# Shaping a nanobody against a DUF2577 protein

The starting design is a 125-residue nanobody with no dependable predicted position on its target, a DUF2577 domain-containing protein from Bacillaceae. Every structure and binding effect here is a prediction model's plausible estimate, and nothing has been measured.

Target, possibly one domain of the protein: MRHVPGEKSDPFSDFAKMIKKTGHNKDVTLAFGIVTKTDPLTVKLDDTGLETSTLVPLGHLLPAYYPAHIIFNDSLGQREASIMIDNELDQNDRVAVIYDDTDNKITGFILDKVEV

Starting nanobody: DVQLVESGGGLVQPGGSLRLSCAASGFTFSSKIMGWFRQAPGKEREFIGAISRRSGVAYYAISERGRFTISRDNSKNTLYLQMNSLRPEDTAVYYCAASKSKNPYTPLEEDIEYWGQGTLVTVSS

The two are predicted to dock like this:
Amino acid sequence: MRHVPGEKSDPFSDFAKMIKKTGHNKDVTLAFGIVTKTDPLTVKLDDTGLETSTLVPLGHLLPAYYPAHIIFNDSLGQREASIMIDNELDQNDRVAVIYDDTDNKITGFILDKVEV
Amino acid sequence: DVQLVESGGGLVQPGGSLRLSCAASGFTFSSKIMGWFRQAPGKEREFIGAISRRSGVAYYAISERGRFTISRDNSKNTLYLQMNSLRPEDTAVYYCAASKSKNPYTPLEEDIEYWGQGTLVTVSS
């Protein structure tokens, strides 16, 4: 691990500086959380312990149908199918979020479900 | 001890309506994509439609567009099929089905984990 003279030796502080340098949204926080309710969709943030229902899930976390060609083993060959992908969040799902809490308002997005 | 129990079948006149119910127990109902199938006498079982776990997004086989509506009530662990403008060719045993996976392939029966016993619908004058 490399210590840069004249700076704090905290790798997480260096990461935070990098995000501010490259991002368009100052004070944006990358965080993890857990889904505690699904109606309304509510996330408890790991970093603050606060629950919020103000985060917007990205579109792939909604159900959709896709036409598909599926290739099976040689005995069945190729079949056409419609695939419904229902990635809706469930209670106890771990999620990655990006949010801003300026003015005591949490606004932001749920990016995806993550493995723990 | 998983159970899917269909009810609401019976005899109905052409042009009539029926609402089928499917009571579920023994599994987490809200975690499953649910669907309806039917099997007419002498025919293969056919897919009617499916519904997402919570948001109420339903997909229907093209042949059933506009006459049938799938809904669910997760607080009651119940799936519904509203059938309108019934015809004699709708006569069949109707099956409730629970999918194995979050990404079901419908109408592939291989992706169904649990089946109900079926309820008979007869459309006849």

Numbering runs sequentially along each chain, without an antibody scheme, and CDR1 to CDR3 are the nanobody's binding loops. Each mutant is made from and compared with the parent sequence, the best design so far.

## The CDR2 loop

Q: What does S to V at position 52, in CDR2, do?

A: Computed binding goes down. Valine replaces a small hydroxyl side chain with a branched hydrophobic one, but neither design is placed reliably, so contacts cannot explain the loss.

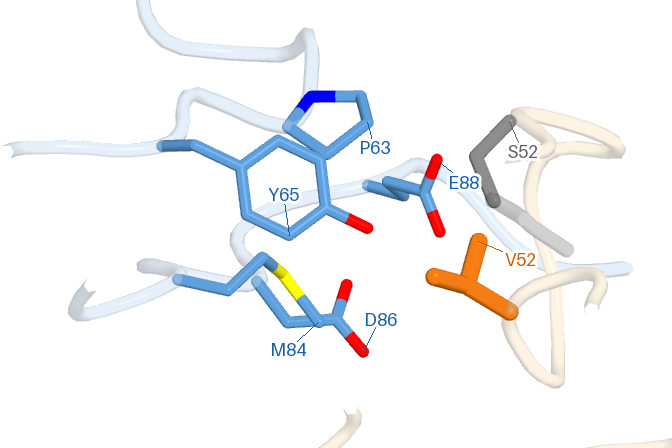
S to V at position 52, with the old side chain gray, the new one orange, and target P63, Y65, M84, D86 and E88 blue. Each close-up shows one of several predicted models, with close polar atoms joined by dashes; the text follows the consensus of the predictions, so the two can differ.

Q: What about S to L at position 52, with K to L at 102 and L to Y at 108 in CDR3?

A: This mutant underperforms in silico. It still finds no settled position, and the three edits cannot be judged separately.

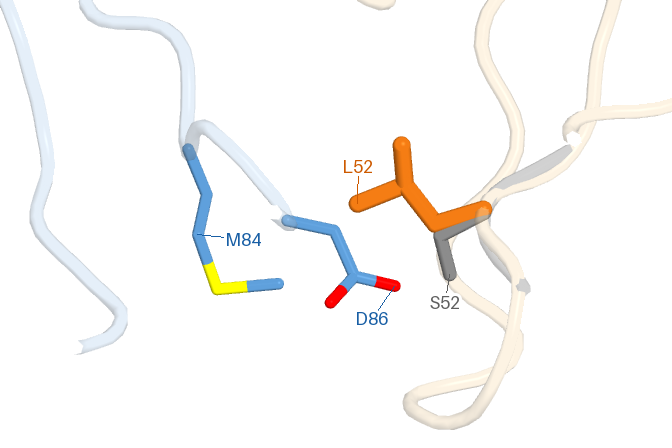
S to L at position 52 near target M84 and D86, with the old binder laid onto the new pose.

Q: How does S to D at position 52 fare?

A: Predicted affinity is lower. A negative charge leaves the placement uncertain too, and the starting design remains the parent sequence.

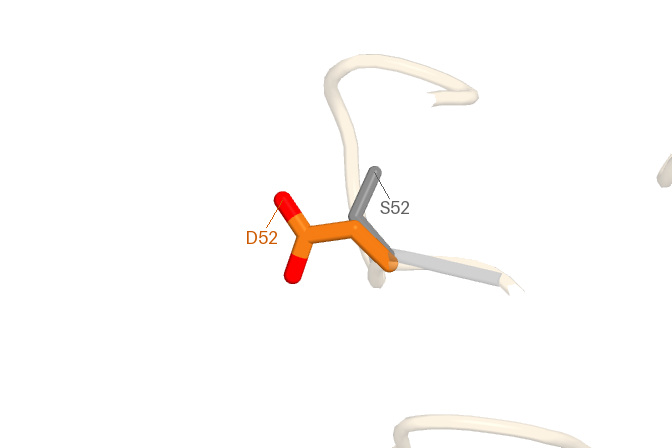
S to D at position 52, with the old binder laid onto the new pose and no target residue near enough to draw.

Q: What follows from R to K at position 53?

A: The modelled interface improves greatly, and this mutant becomes the parent sequence. A definite pose appears, with binder K53 against an acidic target loop. Its backbone hydrogen-bonds to target D86 and E88, while its side chain bonds to the E88 backbone and forms a salt bridge with D90, despite the like charge of target K113 nearby. Arginine is also positive, so lysine's smaller tip may be what matters.

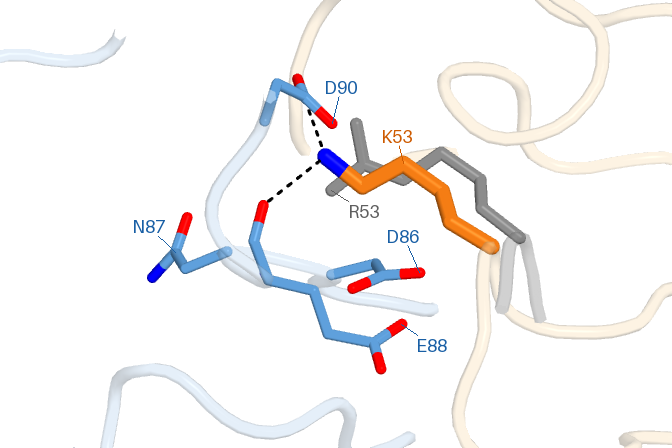
R to K at position 53, with target D86, N87, E88 and D90.

Q: And R to S at position 54?

A: The mutant is less likely to bind, by the model. Arginine lies against target T38 and E88, hydrogen-bonds to the L89 backbone and pairs with D90. Serine keeps only a backbone bond to E88, probably lacking the reach and charge for the rest.

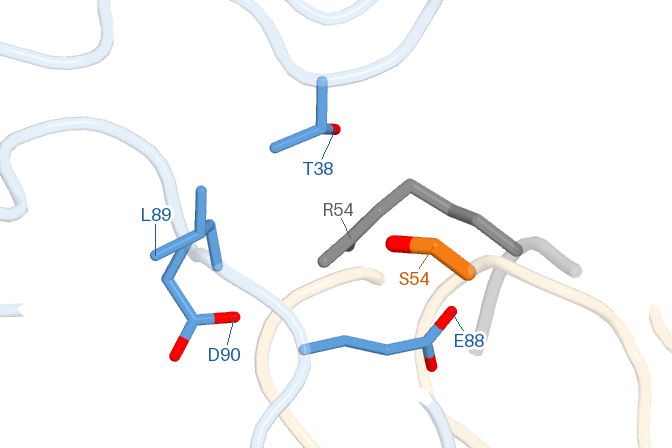
R to S at position 54, with target T38, E88, L89 and D90.

## Along the target's strands

Q: What happens with Y to V at position 105, in CDR3?

A: Computed binding is about the same, and the edit is not kept. Tyrosine only grazes target I83 and M84. Valine gains a backbone-to-backbone hydrogen bond with M84, but binder Y59 loses its bond to target S82, so the changes may cancel.

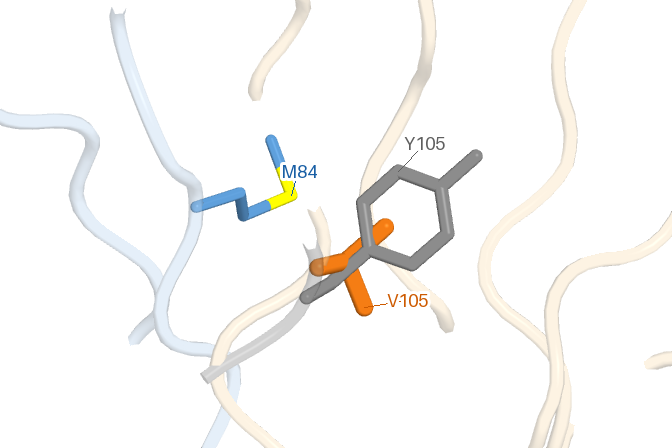
Y to V at position 105, with target M84.

Q: What is the effect of Y to L at position 59, in CDR2?

A: Predicted affinity is higher, and L59 joins K53 in the parent sequence. Leucine keeps tyrosine's contact with target Y65 and M84 while giving up the hydrogen bond to the S82 backbone. Hydrophobic fit seems to matter more here than that bond.

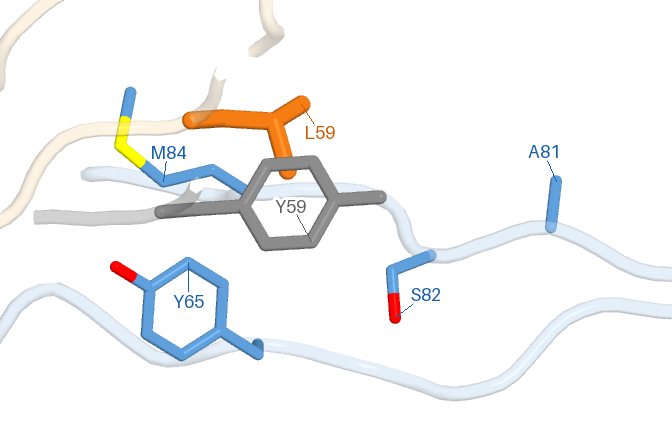
Y to L at position 59, with target Y65, A81, S82 and M84.

## Across the binding loops

Q: What comes of S to A at position 30 and I to W at 33, in CDR1, with Y to F at 105?

A: The modelled interface deteriorates sharply, leaving no reliable pose. In the parent sequence, S30 brushes target D90, I33 rests on target D86 and Y105 on target I85. Bulky tryptophan may crowd the acidic loop, though that edit is not tested alone.

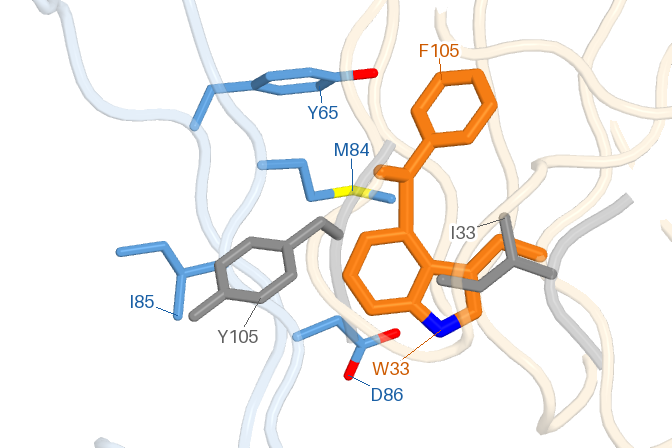
I to W at position 33 and Y to F at 105, with target Y65, M84, I85 and D86.

Q: How about I to V at position 51, K to H at 53 and S to Y at 55?

A: Computed binding falls steeply, and the placement becomes uncertain. Beforehand, binder I51 skims target M84, and binder S55 touches target P63 and hydrogen-bonds to E88. Trading K53 for a shorter, mostly neutral histidine could cost the salt bridge to target D90, but the other edits may contribute.

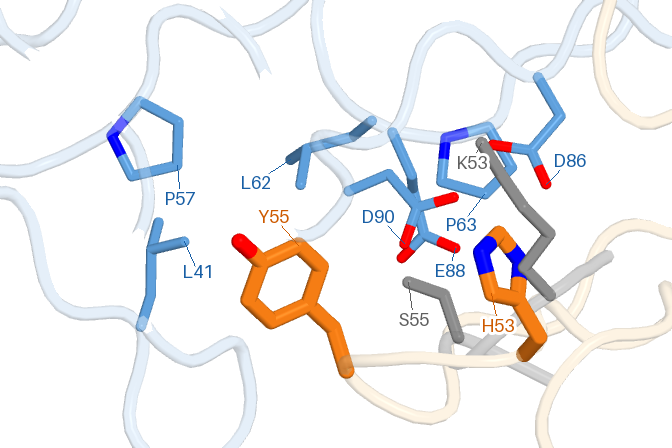
S to Y at position 55 and K to H at 53, with target residues including L62, P63, D86, E88 and D90.

Q: What does S to R at position 52 do?

A: Predicted affinity is much lower. Serine fits against target P63 and D86, whereas the arginine mutant cannot be placed with confidence. Together with the valine, leucine and aspartate mutants, this suggests little room for anything larger than serine.

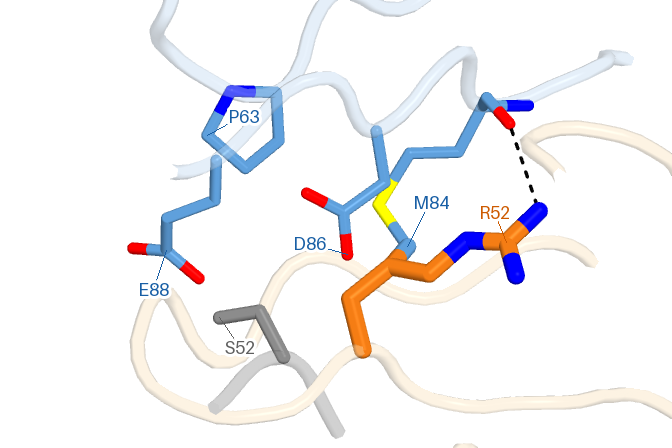
S to R at position 52, with target P63, M84, D86 and E88.

Q: What results from S to Y at position 55, P to I at 104 and Y to F at 105?

A: The mutant outperforms the parent sequence in silico, and all three edits carry forward. Binder Y55 loses serine's side-chain bond to target E88 but keeps the backbone one, and covers target L62 as well as P63.

CDR3 also shifts. Its backbone pairing with target D86 passes from P104 to N103, leaving I104 just brushing target M84. Binder F105 pairs its backbone with that of M84, where tyrosine had leaned on target I85. Some contacts of binder S52, V57 and A58 are lost. Either the wider hydrophobic cover or the new pairing could explain the gain.

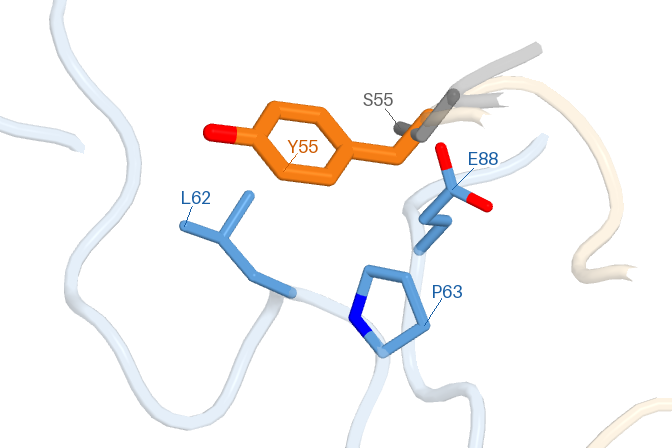
S to Y at position 55, with target L62, P63 and E88.

Q: What about S to L at position 31, in CDR1, with S to A at 99 and P to D at 107, in CDR3?

A: By the model, this mutant is far less likely to bind. Leucine still touches target D90 but cannot make serine's hydrogen bond, and position 99 has no lasting target contact either way. Proline lies on target I70 and F72, whereas aspartate moves to A81 and S82, hydrogen-bonding to the latter. Binder L108 also leaves I70, so lost hydrophobic contact is a plausible cause.

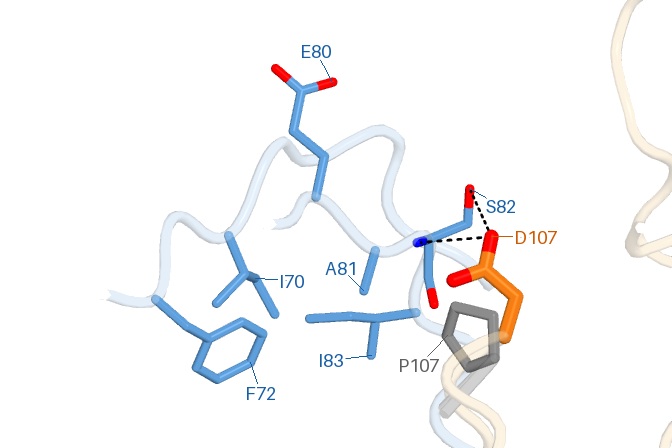
P to D at position 107, with target I70, F72, E80, A81, S82 and I83.

## The target's acidic loop and the surface around M84

Q: How do K to R at position 53, L to Y at 59 and K to R at 102 fare together?

A: Computed binding goes down heavily. Binder R53 adds salt bridges to target D86 and E88, and R102 keeps lysine's bridge to target D90. Binder Y59 regains its bond to target S82 but leaves I83, while binder P107 slips off target F72. The contacts do not readily explain so large a drop, and extra salt bridges evidently guarantee nothing.

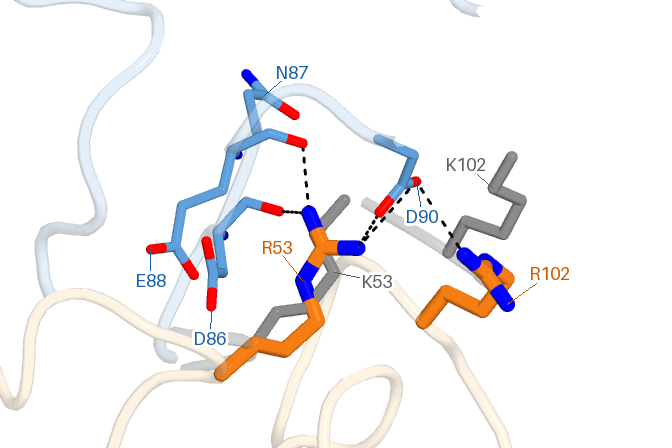
K to R at positions 53 and 102, with target D86, N87, E88 and D90.

Q: What happens with I to L at position 51, L to V at 59 and F to L at 105?

A: The modelled interface deteriorates. Positions 51 and 105 keep their contacts with target M84. Valine at 59 holds target Y65 and M84 but no longer reaches S82 or I83, so it may be too short. Binder V57 also loses target Y65, and binder P107 loses target F72.

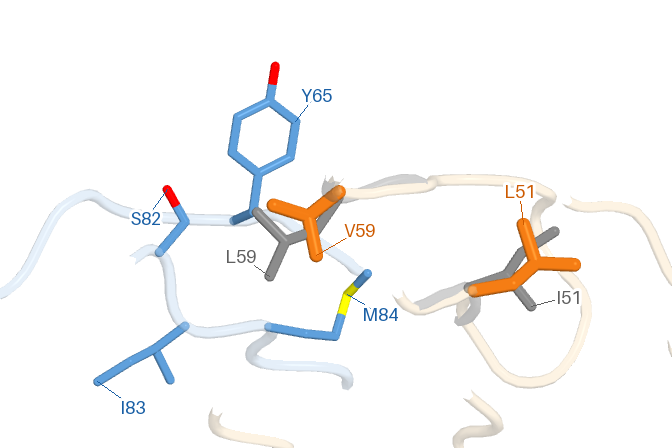
L to V at position 59 and I to L at 51, with target Y65, S82, I83 and M84.

Q: And K to R at position 53 and L to Y at 59, with P to N at 107?

A: This combination underperforms badly in silico. Arginine adds a salt bridge to target D86, but tyrosine loses I83 and M84, and asparagine trades I70 and F72 for a bond to the S82 backbone. New polar contacts, including one between binder E110 and target R79, apparently cannot replace the hydrophobic ones.

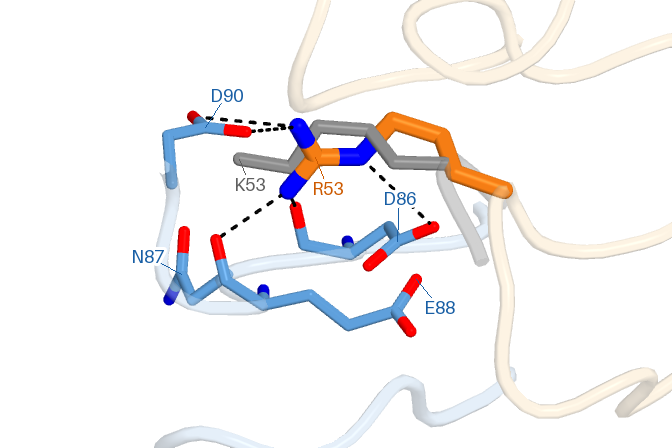
K to R at position 53, with target D86, N87, E88 and D90.

Q: What follows from I to T at position 51, R to H at 54 and A to I at 58?

A: Predicted affinity is lower. Positions 51 and 58 stay at the fringe of the interface. Histidine keeps most of arginine's contacts, but the salt bridge to target D90 becomes a hydrogen bond. As with serine at 54, lost charge may matter, although binder P107 also lifts off target I70 and F72.

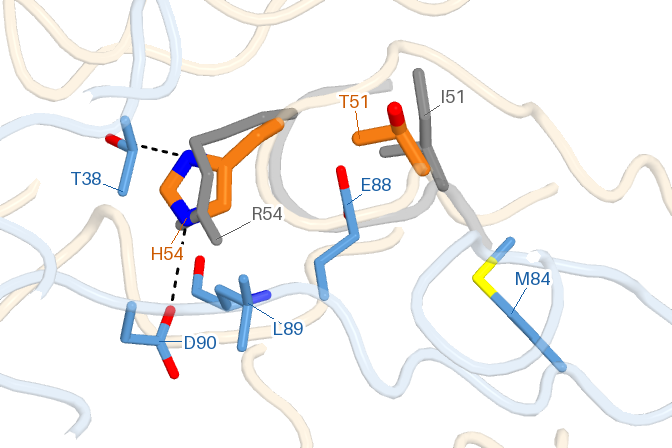
R to H at position 54 and I to T at 51, with target T38, M84, E88, L89 and D90.

Q: What is the effect of A to Y at position 50, L to I at 59 and N to M at 103?

A: Computed binding goes down. Tyrosine sits more fully on target M84 than alanine does, but isoleucine loses S82 and I83. Methionine settles on target I83 and I85, while backbone pairing with D86 moves to binder K102 and binder F105 loses its bond to M84. The shifted CDR3 or the poorer fit at 59 may be responsible.

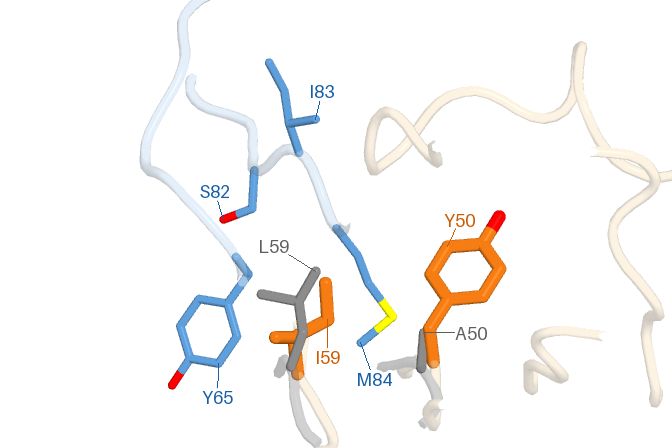
L to I at position 59 and A to Y at 50, with target Y65, S82, I83 and M84.

## The whole interface

The best design carries R to K at position 53, S to Y at 55, Y to L at 59, P to I at 104 and Y to F at 105. It far outperforms the start in silico, and its interface is predicted with moderate confidence.

Final nanobody: DVQLVESGGGLVQPGGSLRLSCAASGFTFSSKIMGWFRQAPGKEREFIGAISKRYGVALYAISERGRFTISRDNSKNTLYLQMNSLRPEDTAVYYCAASKSKNIFTPLEEDIEYWGQGTLVTVSS

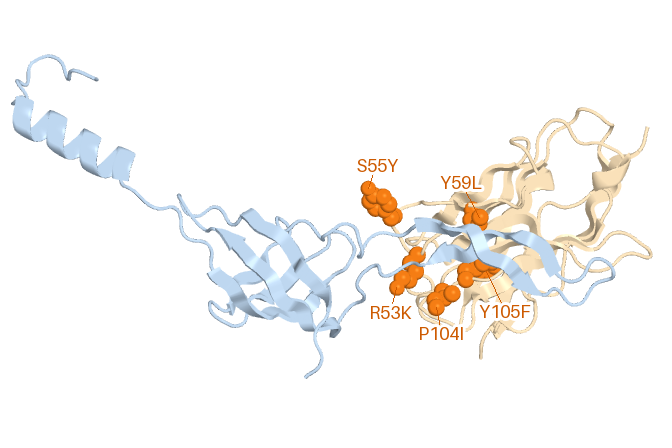
The final complex, with the target pale blue, the binder pale orange and side chains that differ from the start as orange spheres.

The predictions favor positive side chains facing the target's acidic D86, E88 and D90. Single edits support lysine at binder position 53 and arginine at 54, and binder S31 and K102 also engage D90. Serine is favored at 52, and leucine at 59 against target Y65 and M84.

With less certainty, since these edits come in groups, the predictions favor binder Y55 over target L62 and P63, backbone pairing of binder N103 and F105 with target D86 and M84, and nonpolar binder P107 and L108 on target I70 and F72.

They argue against enlarging position 52, putting arginine at 53, removing the charge at 54 or replacing leucine at 59. Mutants with tryptophan at 33 or a polar residue at 107 also fare poorly in the model, though always alongside other edits.